# Designing a minibinder against a putative pre-16S rRNA nuclease

The target is a putative pre-16S rRNA nuclease from Thiotrichales, possibly just one domain of the protein. The site spans a helix, part of a strand and neighbouring loops, including the N-terminus.

Target sequence: MFQSLIAIDYGKARIGISSGQMITKTATPIGTVEAYDGVPNWIELDKIIKCWNPSDIIIGLPLDTQNFETDITKSAKDFAKEVQQRYQRKVHLINEAYSTREARWRLEEVKSKKVSHIKVDALAACVILETWMSEN

Starting 84-residue binder: HPSPEEAERRAMEAMQLKPLAQLVDVFKVLLKRVKNPGFRAKIKDLIQRGQAFIAAEPGPNFDQEWDALTAEFRQTEREIEAAQ

Predicted structure:
Amino acid sequence: MFQSLIAIDYGKARIGISSGQMITKTATPIGTVEAYDGVPNWIELDKIIKCWNPSDIIIGLPLDTQNFETDITKSAKDFAKEVQQRYQRKVHLINEAYSTREARWRLEEVKSKKVSHIKVDALAACVILETWMSEN
Amino acid sequence: HPSPEEAERRAMEAMQLKPLAQLVDVFKVLLKRVKNPGFRAKIKDLIQRGQAFIAAEPGPNFDQEWDALTAEFRQTEREIEAAQ
């Protein structure tokens, strides 16, 4: 019942981060963390994990539109192993192919409402988290 | 003009308030579902204290008070879950 969640949209240049609670089934964008060739700024990620203290961390596995693994998929799996080793929290991988496209669509829908501080990557992490919460 | 250290501390404090605000929202949902009067009293107390902490200007004991208050929310969650 009381699962506090962090979801991560992994990327080689930047990762998007969202938070949520299973009891409300809501996801909120937290922000982004810079990465260099798939290695995130671990100091900044450490601050987020310490602050939010999630019970579970959800990491999206980017697959192509035919659900095949790509090089970024392999990098995301390696990242997930590092996250599990570093934070010792439950890590879940979820297959997703369309989270960035969905995030861009949502951003275009709200542009007229001046929600300029929301970043595509953090919103994609919300889509990942919402998908996981709907399946669990 | 705040020093770099003061600016970093205030940024960290602002970051810490967000998980606490989320816990307050969770407890507002719990208050709609929990019938036990003892748990309801604890939930109401923590909602009020959480909102007051978020609204107040951070003091010198912010980290200690934030940790203690957050721990009370988590302990109350465990008690409610164990009673089910």

All structures and binding effects here are computed, not measured.

Initially, binder helix 1 runs across the site. Its E8 forms a salt bridge with target K47, while M15, K18 and P19 cover the target helix at K47, C51 and W52. Binder Q22 hydrogen-bonds to target S19 and Q21, and binder V26 and L30 reach the target's Q21, I23 and F2. Helix 3 puts W66 against target C51, and E77 and E81 against target F2.

## The C51/W52 patch and the N-terminal loop

Round 1 tries P19W/E77I, which is predicted to be strongly deleterious. Binder P19 rests against target C51 and W52, whereas tryptophan leaves C51 and leans toward Q21. Isoleucine at 77 still meets target F2. The indole may be too large for proline's place, though either substitution could be responsible.

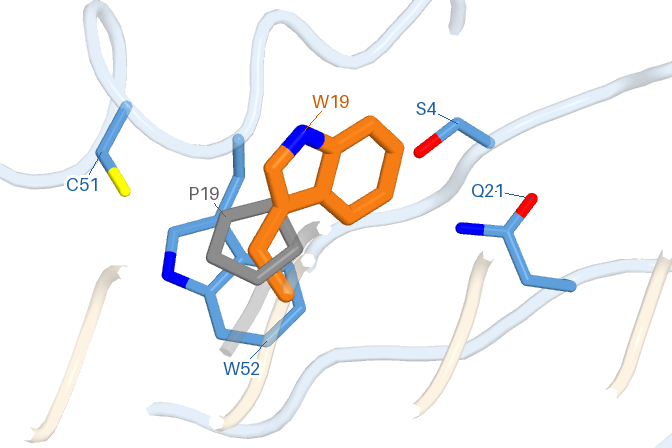
P19W beside target Q21, C51 and W52, with the old side chain gray, the new one orange and target residues blue. Throughout, dashed lines are the polar contacts of just the one model drawn; only those that persist from model to model count as bonds in the text.

P19A/L30F, in round 2, is predicted to be neutral and is not kept. Alanine preserves proline's contacts with target C51 and W52, suggesting that a small side chain suffices. Phenylalanine at 30 reaches target I23 as well as F2, but elsewhere binder E8 comes close to the like-charged target E44, possibly offsetting any gain.

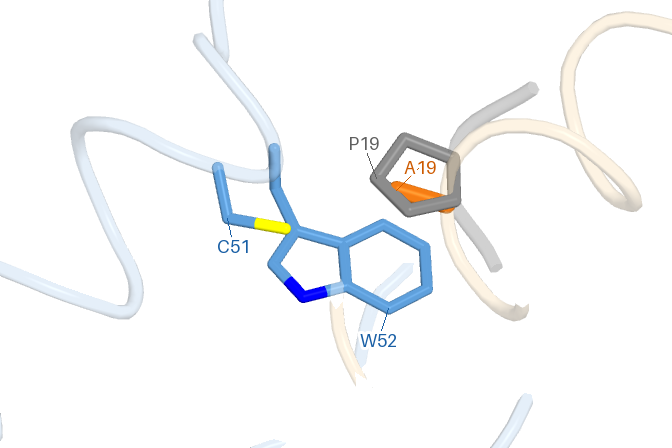
P19A with target C51 and W52.

For round 3, R33A/I80T is predicted to be strongly deleterious. Binder R33 only grazes target I23, and neither alanine nor either residue at 80 holds a consistent contact. The contacts do not explain so large an effect.

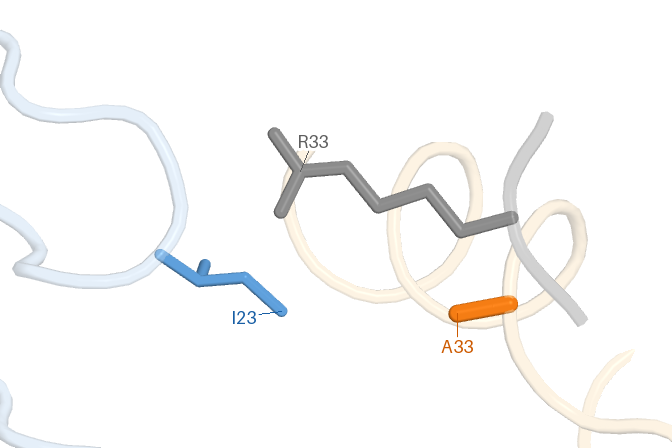
R33A with target I23.

Round 4 brings R33K/E81D, predicted to be neutral, so the starting design stays. Lysine lies against target I23, aspartate retains glutamate's contact with target F2, and binder I80 now touches F2 too. Both substitutions preserve charge, which may be why they are tolerated.

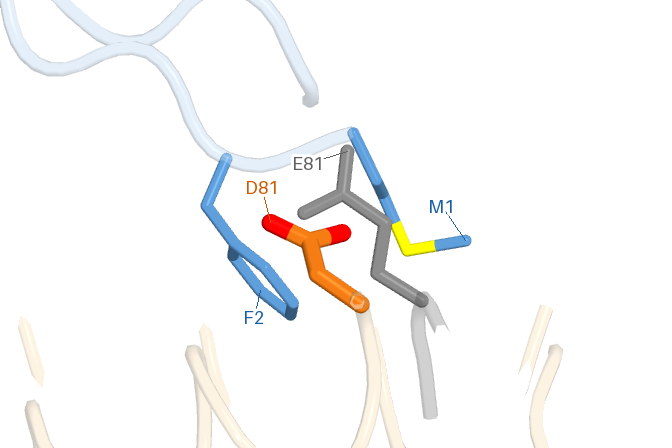
E81D with target M1 and F2.

The round 5 pair, P19I/E77Y, is predicted to be strongly deleterious. Isoleucine still touches target C51 and W52. Tyrosine reaches target M1 as well as F2, but binder L30 and E81 both lose F2. The new ring may crowd out its neighbours, or the branched isoleucine may fit poorly.

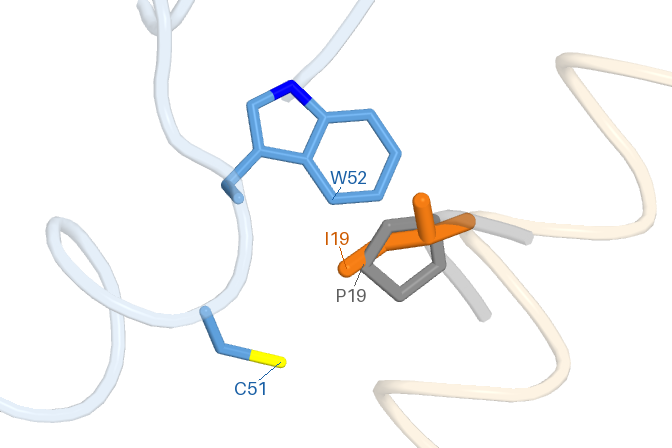
P19I with target C51 and W52.

In round 6, P19R/V26P is predicted to be deleterious. Arginine keeps target C51 and W52 and adds a hydrogen bond to S4, while proline at 26 loses target I23. The binder settles into a different position, gaining other hydrogen bonds but separating its Q22 from target Q21 and its L30 from target F2. A mid-helix proline could plausibly distort this stretch.

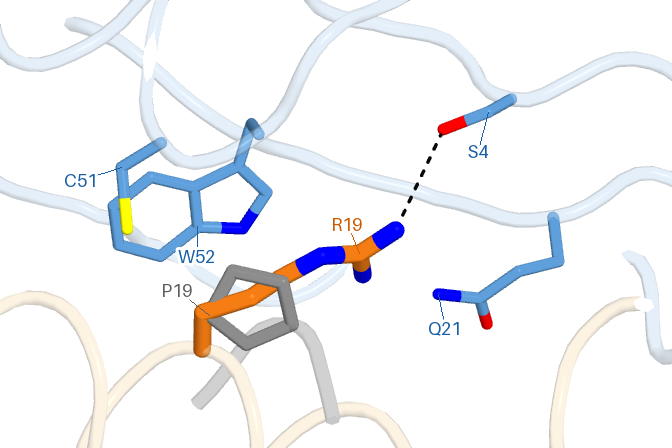
P19R with target S4, Q21, C51 and W52.

K18R/E77P follows in round 7 and is predicted to be deleterious. Arginine stays against target W52 and adds hydrogen bonds to the backbone of target P29 and I30. Proline at 77 still touches target F2, but binder E81 no longer does, perhaps because proline disturbs the end of helix 3.

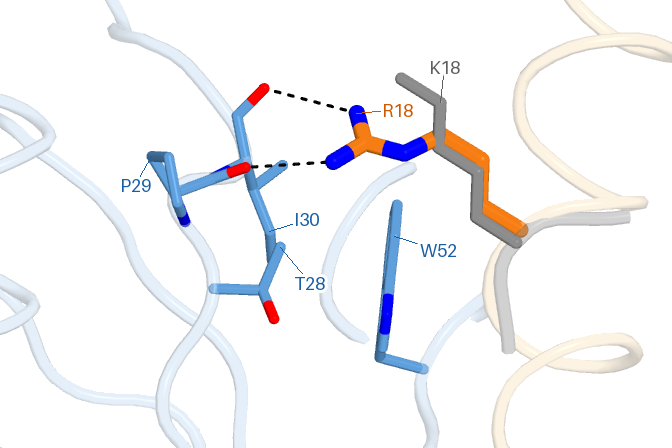
K18R with target T28, P29, I30 and W52.

## The target helix and its flanking strand and loops

Round 8 combines P19W/Q22Y and is predicted to be strongly deleterious. The complex cannot be modelled reliably, so the new contacts are unknown. The original binder residues both touch target W52, and Q22 also hydrogen-bonds to the target strand. Aromatic rings on successive turns may overfill that space.

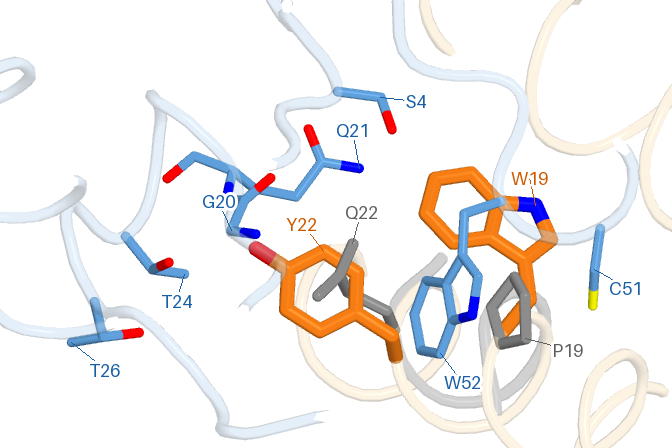
Q22Y and P19W with target residues including Q21, C51 and W52.

With M15F/R74N, round 9 is predicted to be strongly deleterious. Phenylalanine keeps target C51 but trades K47 for I48. The salt bridge from binder E8 to target K47 disappears, as does the hydrogen bond from binder Q22 to target Q21. Position 74 goes from brushing target S4, W52 and N53 to brushing only N53. A rigid ring may fit less well than flexible methionine.

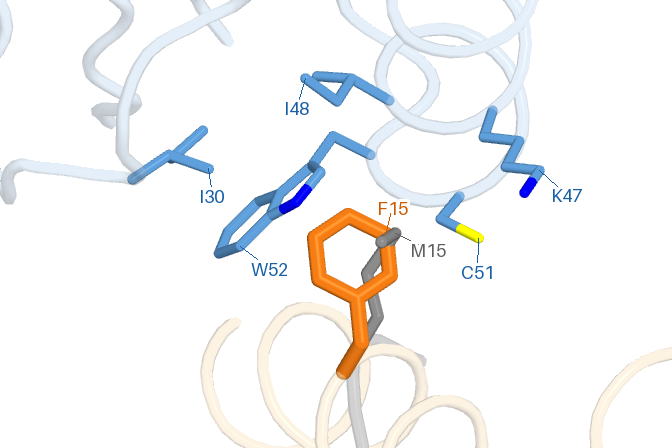
M15F with target K47, I48, C51 and W52.

Q16V/E81D is predicted to be strongly deleterious in round 10, and no dependable binding arrangement emerges. Originally, binder Q16 just skims target C51 and binder E81 touches target F2. Since E81D was tolerated in round 4, suspicion falls on Q16V, perhaps through valine's low helix propensity.

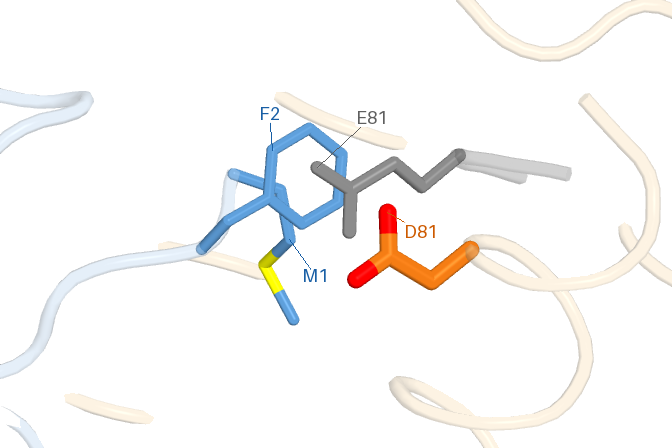
E81D with target M1 and F2.

Round 11 tests M15Q/R74Q, a pair predicted to be deleterious. Glutamine at 15 gives up methionine's contacts with target K47 and C51, and glutamine at 74 only grazes target N53. Binder R33 gains a hydrogen bond to the backbone of target I23, but that apparently cannot make up for lost nonpolar packing, the missing arginine, or both.

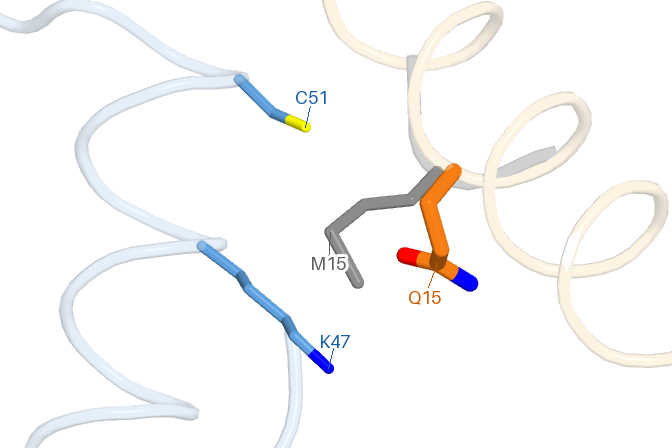
M15Q with target K47 and C51.

In round 12, L30K/E77V is predicted to be strongly deleterious, with no trustworthy model of the complex. Both original residues touch target F2, and lysine would bring a charge to where leucine meets that ring. However, every variant with E77 replaced has fared worse, so valine may contribute too.

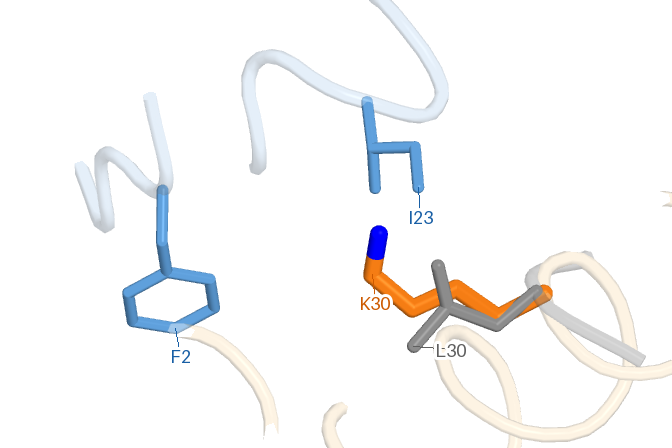
L30K with target F2 and I23.

M12W/P19F, the round 13 pair, is predicted to be deleterious. Tryptophan at 12 turns a marginal contact with target K47 and C51 into real packing. Phenylalanine at 19 keeps target W52 but loses C51, as tryptophan did in round 1. This again suggests that position 19 has little room.

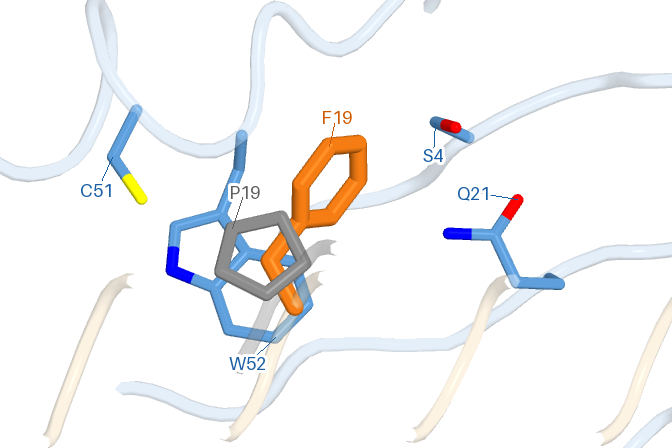
P19F with target S4, Q21, C51 and W52.

## The binder's periphery and the surroundings of target W52

Round 14 introduces F27H/D63S, which is predicted to be beneficial and becomes the best design so far. Neither position makes lasting contact with the target before or after, so the contacts offer no explanation. An effect on the binder's own fold is possible, and neither substitution can be credited alone.

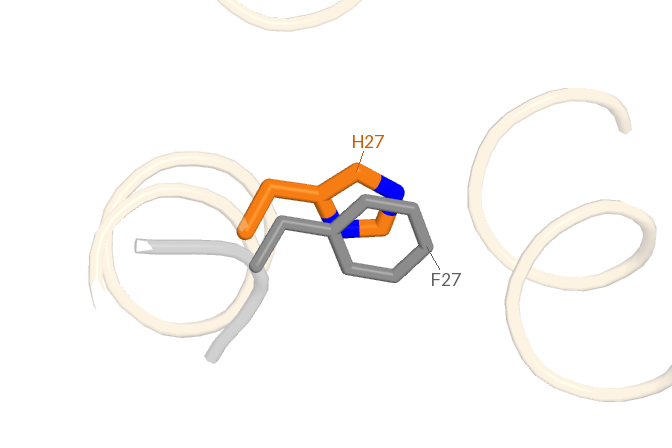
F27H, with no target residue close enough to be drawn.

On that new background, M15W/Q22D in round 15 is predicted to be strongly deleterious. Methionine touches target K47, I48 and C51, whereas tryptophan keeps only I48 and turns toward target I30. Aspartate retains just faint contact with target S19, Q21 and W52, without glutamine's hydrogen bonds. It is probably too short, and the indole may also be too bulky.

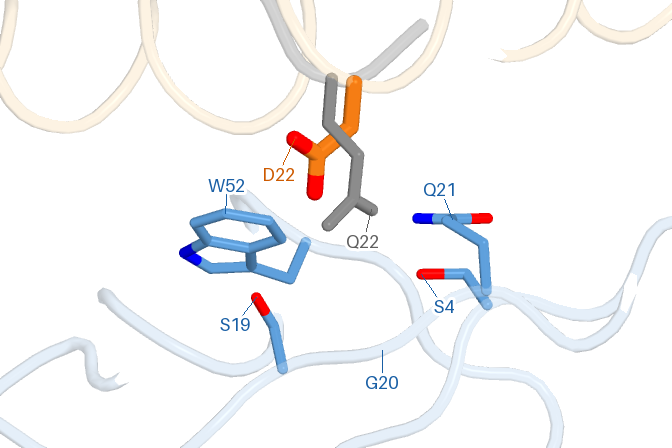
Q22D with target S19, G20, Q21 and W52.

For round 16, K18E/E81D is predicted to be neutral and is not carried forward. Glutamate at 18 lies against target W52 just as lysine did, and aspartate at 81 keeps target F2. Tolerance of a charge reversal suggests that position 18 does not need a positive charge.

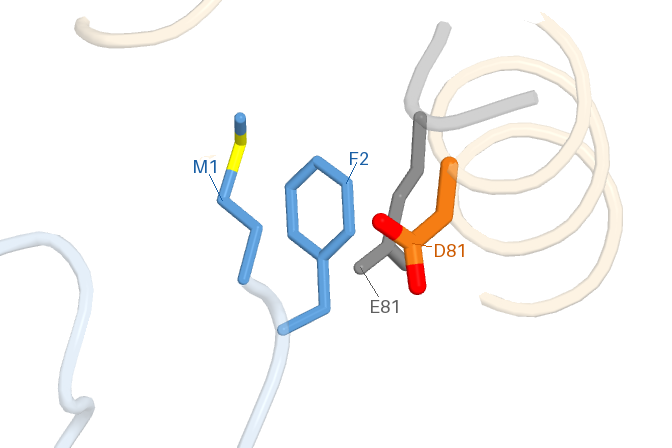
E81D with target M1 and F2.

K18P/Q22E, in round 17, is predicted to be beneficial and joins F27H/D63S in the best design so far. Proline maintains the contact with target W52. Glutamate stays against target Q21 and W52, although glutamine's hydrogen bonds to S19 and Q21 are gone. Reach may therefore matter more than those bonds at 22, and proline's ring may suit the target's indole. No new contact explains the gain, and the two effects cannot be separated.

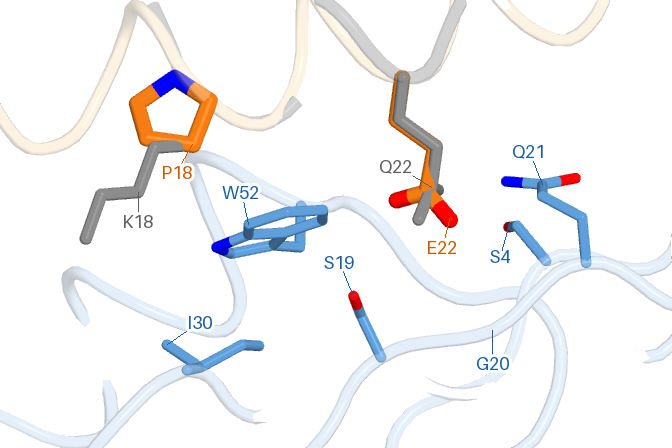
Q22E and K18P with target S19, Q21, I30 and W52.

Round 18 tries R10E/R74E, predicted to be strongly deleterious, and the binder can no longer be placed with confidence. In the best design so far, binder R74 lies against target N53, while R10 has no regular target contact. Every variant replacing R74 has fared worse, hinting that arginine matters there, although a double charge reversal could also unsettle the binder itself.

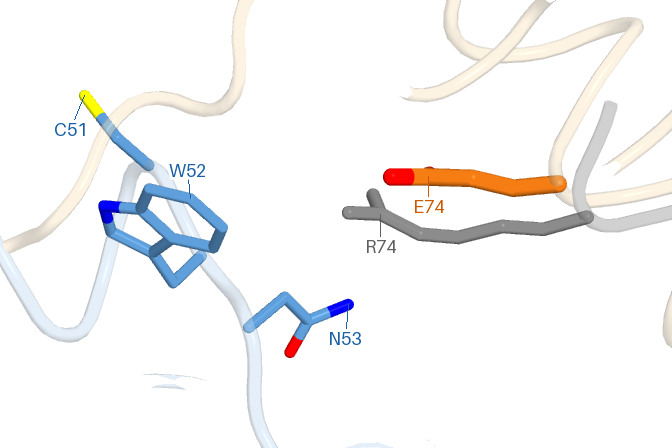
R74E, laid onto the earlier design's pose, with target C51, W52 and N53.

## What this target wants from a binder

The overall best design comes from round 17 and carries K18P/Q22E/F27H/D63S. It is predicted to be a large improvement on the start, with a confidently modelled interface.

Final sequence: HPSPEEAERRAMEAMQLPPLAELVDVHKVLLKRVKNPGFRAKIKDLIQRGQAFIAAEPGPNFSQEWDALTAEFRQTEREIEAAQ

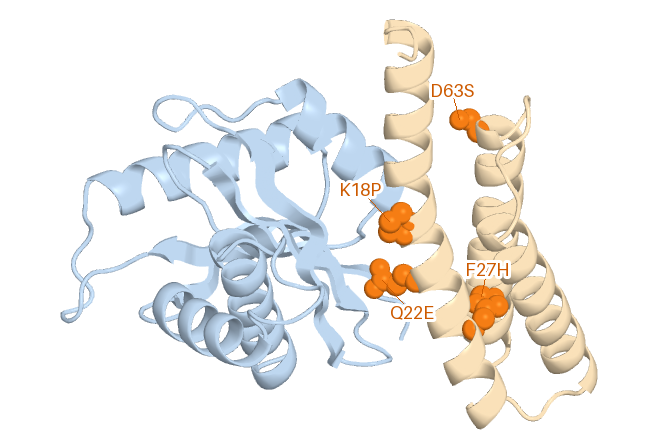
The final complex, with the target pale blue, the binder pale orange and side chains that differ from the start as orange spheres.

Substitutions always came in pairs, so preferences at single positions are inferences. Along the target helix, the predictions favor binder E8 paired with target K47, a flexible nonpolar M15 against K47 and I48, and compact residues at 18 and 19. Both prolines meet target W52, while P19 and W66 cover target C51. Position 22 appears to need the length of glutamine or glutamate to reach target Q21 and W52.

At the target's loops, the predictions favor nonpolar binder V26, V29 and L30 around F2 and I23. They also favor a long basic residue at 33, where arginine hydrogen-bonds to the target I23 backbone, R74 beside target N53, and acidic residues at 77 and 81 beside target F2. Away from the contacts, H27 and S63 are worth keeping together.

The changes to avoid, by these predictions, are residues larger than proline at 19, aromatics or glutamine at 15, valine at 16, aspartate or tyrosine at 22, lysine at 30, proline at 26, and replacement of R74 or E77. Extra contacts alone are a poor guide, since several variants gain them and are still predicted to be deleterious.